# Reading a minibinder's interface with a MORN repeat protein

The surface this binder covers is a row of β-strands and neighbouring loops, where aromatic side chains lie among charged ones. It belongs to a MORN repeat variant from Candidatus Izimaplasma bacterium HR2, possibly one domain of the full protein. Every structure and outcome here comes from prediction, and no binding has been measured.

Target: MKLKGIDLIGEYTIKYFDDYLEILDENNNRIYYENSYDYWTKREYDECNNEIYFENSDKYWFRKEFDKNNNQIYFEDSDRFWIKREFDKNNNEIYYENSRGIIIGNRPKEVKQYTVAELEKLLNQKIEIIAES

Starting minibinder, 86 residues: MEKEGIEFDEKDLKEIGEIEIGDYTVYVLYSEKKDKFLASIAKKGSPVPLAPAFSNLDRLRGFLNEEDFQEFFKFYKKVVEEYKKR

Structure prediction before any mutation:
Amino acid sequence: MKLKGIDLIGEYTIKYFDDYLEILDENNNRIYYENSYDYWTKREYDECNNEIYFENSDKYWFRKEFDKNNNQIYFEDSDRFWIKREFDKNNNEIYYENSRGIIIGNRPKEVKQYTVAELEKLLNQKIEIIAES
Amino acid sequence: MEKEGIEFDEKDLKEIGEIEIGDYTVYVLYSEKKDKFLASIAKKGSPVPLAPAFSNLDRLRGFLNEEDFQEFFKFYKKVVEEYKKR
């Protein structure tokens, strides 16, 4: 089946209406919409059914990334707008930054990683890494 | 990129609607000079917008889940229709 905006692979359900059609994946997420006026949208979902990608026939797109608790930690669209977020262990947003220069909250300090040899050279001494019990 | 702060001409933008959805307050704005409807969004209780006002409503999907976006869009259409009657 040829569609204006997507090539289908895998399992799907097509619903026909008078002026448009919809295509659903096996989890009933709408992955495609198309109407009689050459407008279409397509979406992709991760295994938790979070929307991770959107695109339409006007060449607008966005993508999202989620952490393991399904918090949105990244958004980016085709107009060069992006959002970065960080969450604490209780799923409270603690940091927000976007491409337009808005910054709210405190970003945790980036942790530098060293090999033992690199750290010994930096400290100019021998060190021993011990495991925490 | 940090100097690309918020760009609004607040004197040109008139708030014509406001709705609280989830943890946010979302505003419907109108520019008389540009004859254009815009949206703005802030965290609930905060006076500071999370982004400059924008006309592409799909950008709200970076803040709102799909259910909340559809709730806003229904409100947006109603507010715009009512404003155009004036």

Each round makes one change to the binder, working from the running best, which is initially the starting design.

## Round 1: F63R

The binder's Phe63, in helix 1, packs against target Phe81, Ile83 and Tyr96. Is F63R predicted to damage the interface?

Result: Yes, binding likely suffers badly. The model finds no reliable pose, probably because a charged side chain suits this hydrophobic patch poorly.

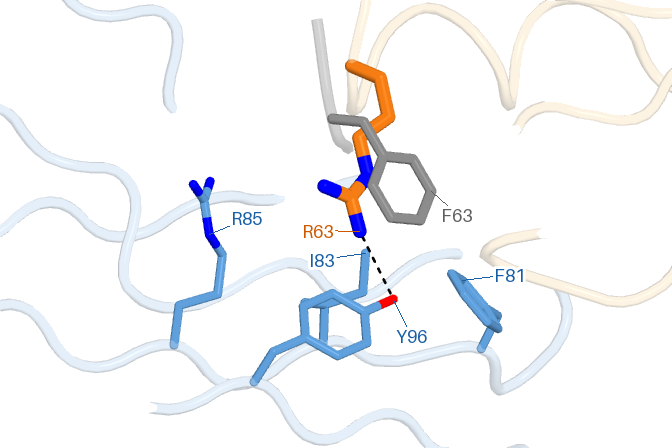
F63R near target Phe81, Ile83 and Tyr96, with the old side chain gray, the new one orange and target residues blue. Only one of the repeated predictions is pictured each time, with dashes for its possible hydrogen bonds; the text counts only contacts that most of the models share.

## Round 2: A51M

Ala51, in a binder loop, rests on target Phe81. Does A51M raise, lower or preserve predicted binding?

Result: It lowers it. Methionine still touches Phe81, but the binder's Arg59 no longer does, suggesting that the extra bulk crowds a neighbour.

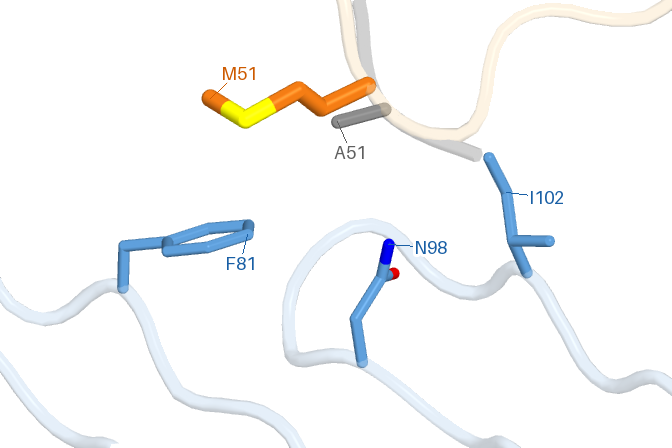
A51M beside target Phe81, Asn98 and Ile102.

## Round 3: G62E

The backbone of binder Gly62, in helix 1, hydrogen-bonds to target Gln72 and Arg85. How does predicted affinity respond to G62E?

Result: It falls sharply, and the binder cannot be placed with confidence. A long, charged side chain probably cannot fit where the helix lies so close.

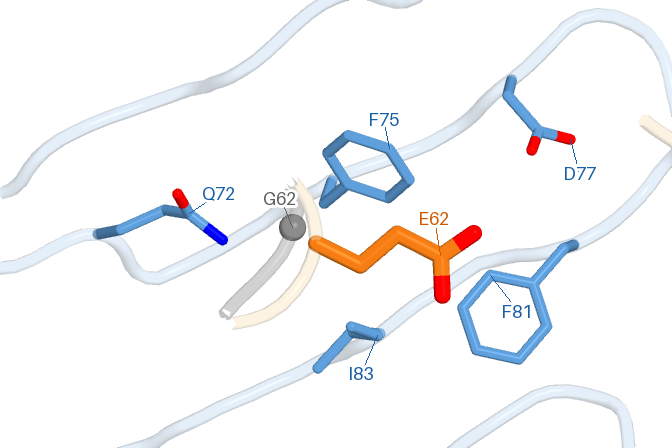
G62E laid onto the earlier pose, near target Gln72, Phe75 and Asp77.

## Round 4: L64E

Leu64, in a binder loop, only grazes target Lys64. Where does L64E land in predicted binding, relative to the running best?

Result: Far below it, with no dependable pose. So faint a contact does not explain this; the leucine may support the binder's own fold.

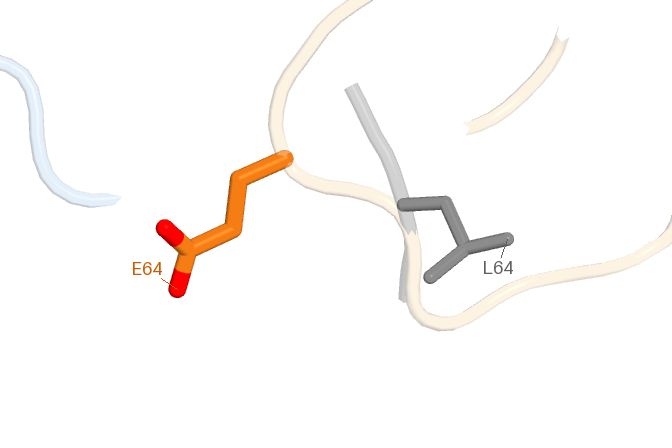
L64E laid onto the earlier pose, with no target residue close enough to draw.

## Round 5: S31H

Ser31, in the binder's strand 2, has no consistent contact with the target. In which direction does S31H push predicted binding?

Result: Upward, and this becomes the running best. Histidine makes no lasting contact either, so the interface offers no explanation.

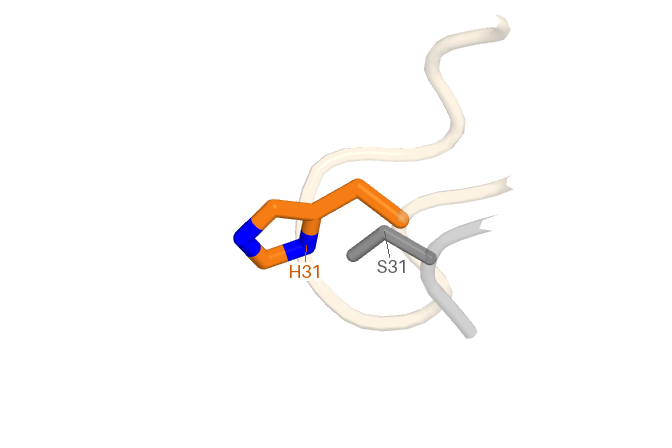
S31H, with no target residue close enough to draw.

## Round 6: G62A

Binder Gly62 holds target Gln72 and Arg85 through its backbone. Is G62A expected to harm the interface?

Result: No, it likely benefits binding, and it joins S31H in the running best. Alanine keeps both hydrogen bonds and packs on target Phe75. Binder Asp58 gains a hydrogen bond to target Asn56, while binder Phe63 loses touch with target Phe81. A methyl group seems to fill a small gap, and may also steady the helix.

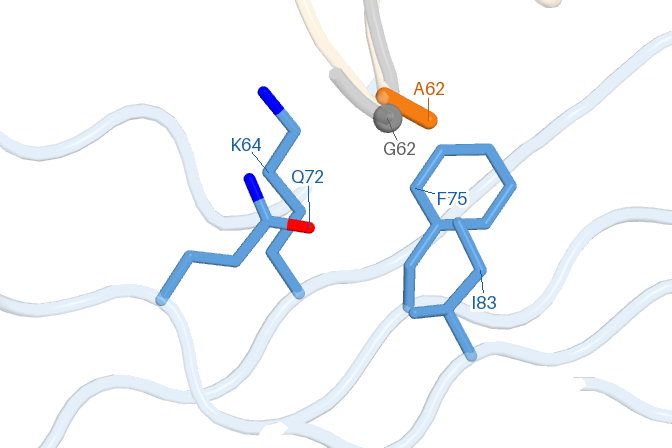
G62A among target Gln72, Phe75 and Ile83.

## Round 7: E66N

In the running best, Glu66 of helix 2 forms a salt bridge with target Arg43. Will E66N raise, lower or preserve predicted binding?

Result: It lowers it. The short, neutral asparagine has no stable contact, and binder Asp58 loses its hydrogen bond. A new salt bridge from binder Arg61 to target Glu51 apparently cannot compensate.

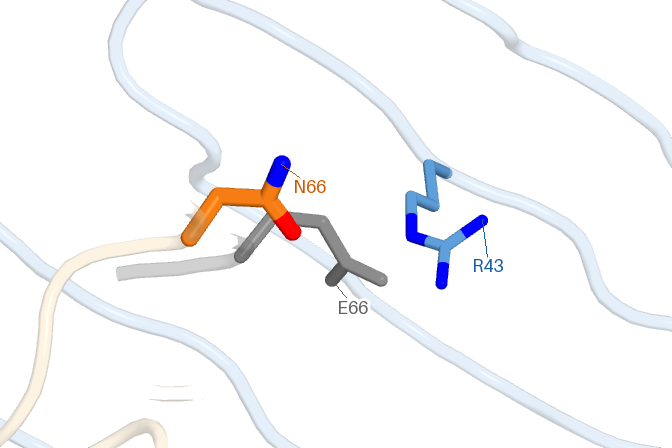
E66N near target Arg43.

## Round 8: F63Q

Binder Phe63 now packs on target Ile83 and Tyr96. What happens to predicted affinity with F63Q?

Result: It drops steeply, and no trustworthy pose emerges. Neutral glutamine fails as arginine did, which points to the loss of the hydrophobic ring as the problem.

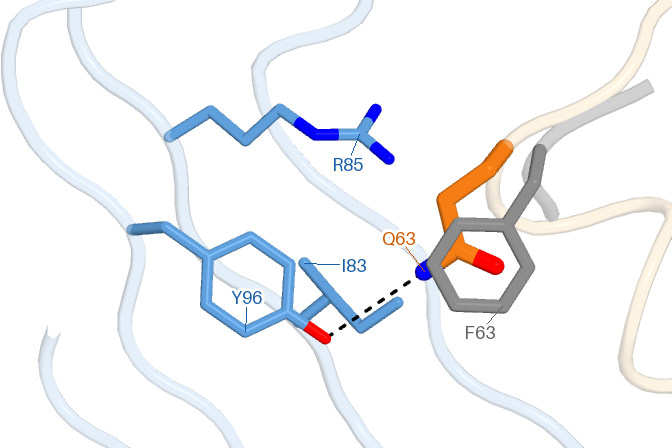
F63Q near target Ile83, Arg85 and Tyr96.

## Round 9: E7S

Glu7, in a binder loop, lies against target Arg100 and forms a salt bridge with it. Where does the model place E7S relative to the running best?

Result: Far below it. Serine keeps no regular contact, and binder Asp58 loses its hydrogen bond. Reaching and pairing with Arg100 probably takes a longer, acidic side chain.

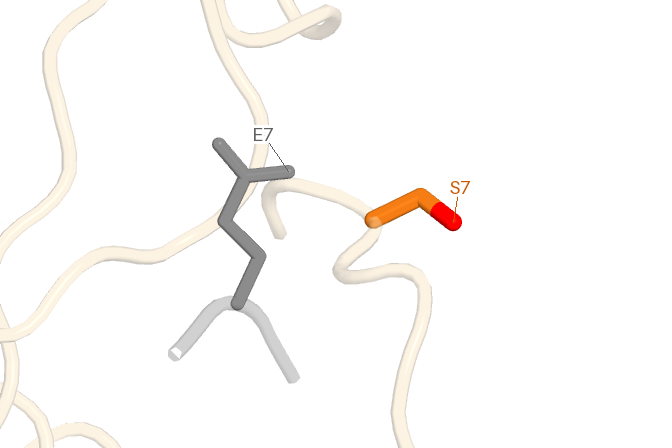
E7S, with the old binder laid onto the new pose and no target residue close enough to draw.

## Round 10: P49D

Pro49, in a binder loop, just brushes target Ile102. Which way does P49D move predicted binding?

Result: Downward. Aspartate brushes Ile102 too, so the contacts say little. Proline's rigidity may help to shape this loop.

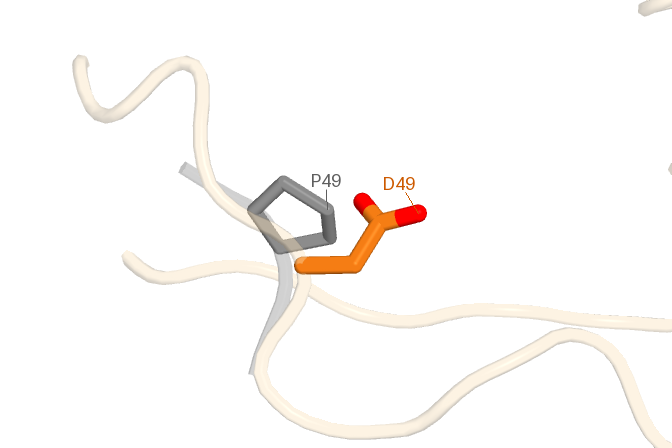
P49D, with no target residue close enough to draw.

## Round 11: A51Y

Binder Ala51 sits against target Phe81. Is A51Y predicted to damage the interface?

Result: Yes, binding likely suffers greatly. Tyrosine touches target Phe81 and Arg100, and binder Tyr24 gains a hydrogen bond to target Arg85. However, binder Asn56 leaves target Tyr60, and binder Asp58 leaves target Phe54 and Asn56. As with methionine, added bulk seems to disturb the fit elsewhere.

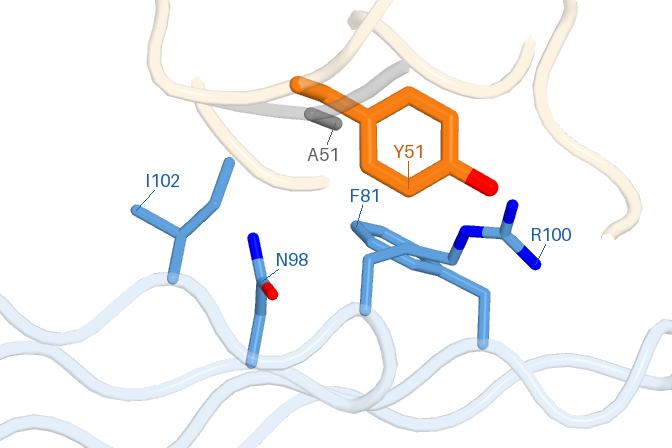
A51Y beside target Phe81, Asn98 and Arg100.

## Round 12: A62R

Binder Ala62 packs on target Phe75 and makes backbone hydrogen bonds to Gln72 and Arg85. Does A62R raise, lower or preserve predicted binding?

Result: It lowers it drastically, leaving no credible pose. Long side chains of both charges have now failed here, so space is the likely limit.

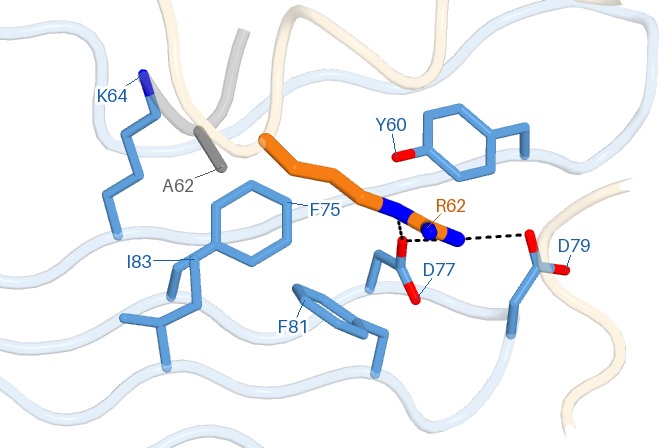
A62R among target Phe75, Asp77 and Phe81.

## Round 13: E7W

Binder Glu7 meets target Arg100 through both packing and charge. How does predicted affinity change with E7W?

Result: It falls a long way. Tryptophan packs on Arg100 but cannot form the salt bridge, and binder Asp58 again loses its hydrogen bond. Taken with serine, this suggests that the negative charge matters.

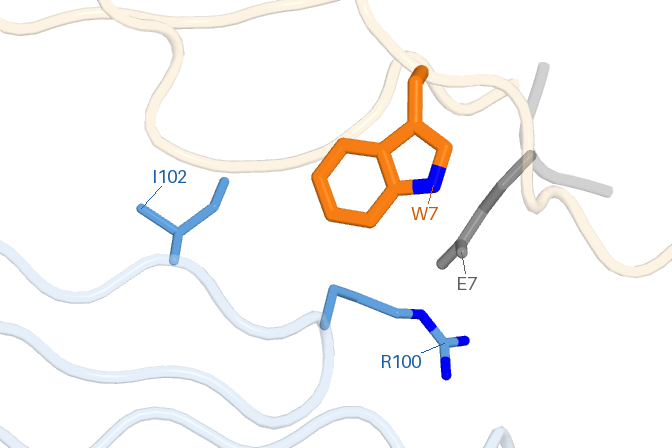
E7W near target Arg100 and Ile102, with the old binder laid onto the new pose.

## Round 14: N56T

Asn56, in a binder loop, leans on target Tyr60. Where does N56T stand in predicted binding against the running best?

Result: Far below it, and its pose is uncertain. One packing contact hardly accounts for that; the branched threonine may distort the approach to helix 1.

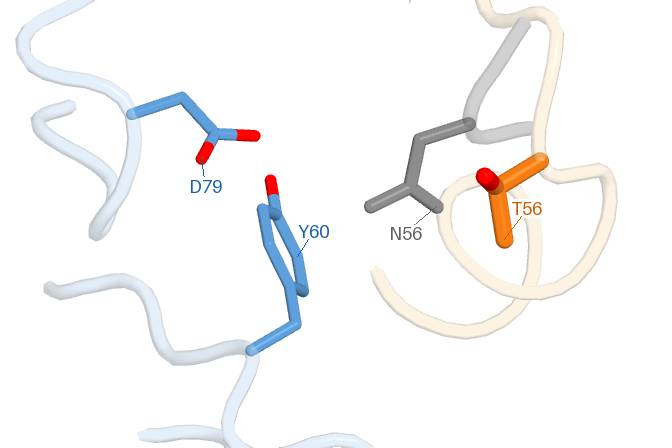
N56T near target Tyr60 and Asp79.

## Round 15: R61K

Arg61, in helix 1, packs on target Phe54 and Phe62, makes a backbone hydrogen bond to Lys64 and lies near the like-charged Arg43. In which direction does R61K push predicted binding?

Result: It stays about level, and the running best keeps arginine. Lysine retains all these contacts except Phe54, though binder Asp58 loses its hydrogen bond and binder Glu66 its salt bridge. Similar length and charge probably make lysine an adequate substitute.

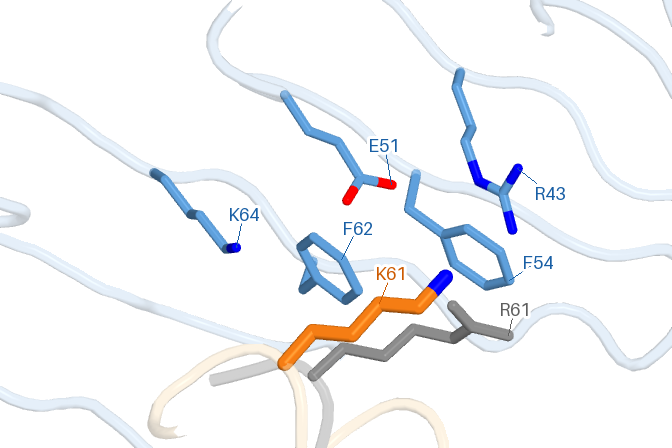
R61K among target Arg43, Phe54, Phe62 and Lys64.

## Round 16: G5K

Gly5, in a binder loop, makes no persistent contact with the target. Is G5K expected to harm the interface?

Result: Yes, binding likely suffers severely. Lysine finds no partner. Binder Glu4 and Ile6 now pack on target Arg100, and Glu4 on Phe81, while binder Glu7 loses its hold on Arg100. Glycine may permit the loop shape that positions Glu7.

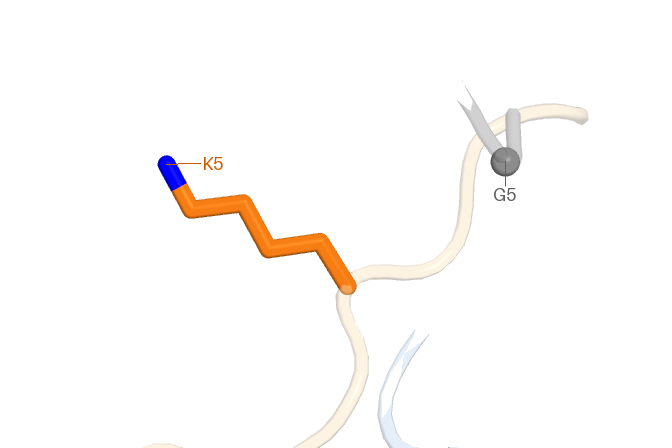
G5K, with the old binder laid onto the new pose and no target residue close enough to draw.

## Round 17: R59E

Arg59, in helix 1, forms salt bridges with target Asp77 and Asp79, packs on Phe81 and sits near the like-charged Arg100. Will R59E raise, lower or preserve predicted binding?

Result: It lowers it greatly. The binder takes a different pose, with the glutamate meeting target Lys64, Gln72 and Phe75. Repulsion from the two aspartates is the likely cause.

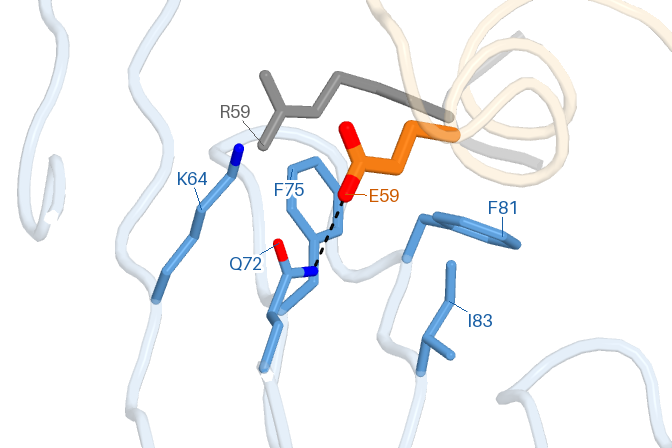
R59E near target Lys64, Gln72 and Phe75, with the old binder laid onto the new pose.

## Round 18: D58W

Asp58, in helix 1, packs on target Phe54 and Tyr60 and hydrogen-bonds to target Asn56. What does D58W do to predicted affinity?

Result: It rises, giving a new running best. Tryptophan keeps both packing partners and hydrogen-bonds to target Tyr39 instead of Asn56. Binder Arg61 gains a salt bridge with target Glu51, although binder Arg61 and Glu66 now lie near like charges. A broad ring probably suits this aromatic patch better than a carboxylate.

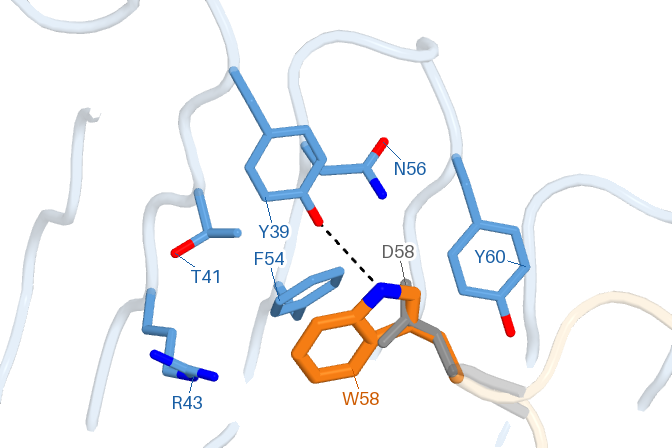
D58W among target Tyr39, Phe54, Asn56 and Tyr60.

## What this target wants from a binder

The best design overall carries S31H, G62A and D58W. It has a confidently modelled interface, and its predicted binding is far better than at the start.

Final design: MEKEGIEFDEKDLKEIGEIEIGDYTVYVLYHEKKDKFLASIAKKGSPVPLAPAFSNLWRLRAFLNEEDFQEFFKFYKKVVEEYKKR

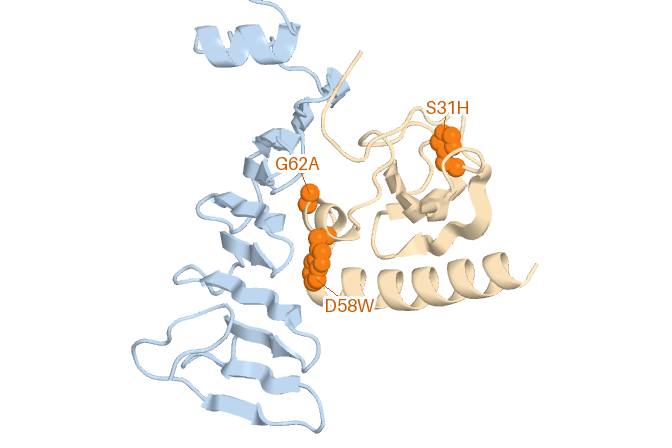
The final complex, with the target pale blue, the binder pale orange and side chains that differ from the start as orange spheres.

The predictions favor an interface centred on the binder's helix 1. They favor tryptophan at 58 against target Tyr39, Phe54 and Tyr60, alanine at 62 against target Phe75, and phenylalanine at 63 against target Ile83 and Tyr96. At 61, arginine and lysine did about equally well when compared.

They also favor matched charges: binder Arg59 with target Asp77, binder Glu7 with target Arg100, and binder Glu66 with target Arg43 and Arg30. Binder Lys43, Leu50 and Pro52 contact the target too, but were never varied.

The changes to avoid, on these predictions, are bulk at binder positions 51 and 62, polar side chains at 63, a reversed charge at 59 and loss of the acid at 7 or 66. Binder Gly5, Pro49, Asn56 and Leu64 touch the target little or not at all, yet the one replacement tried for each lowered predicted binding. Histidine is favored at 31, for reasons the contacts do not reveal.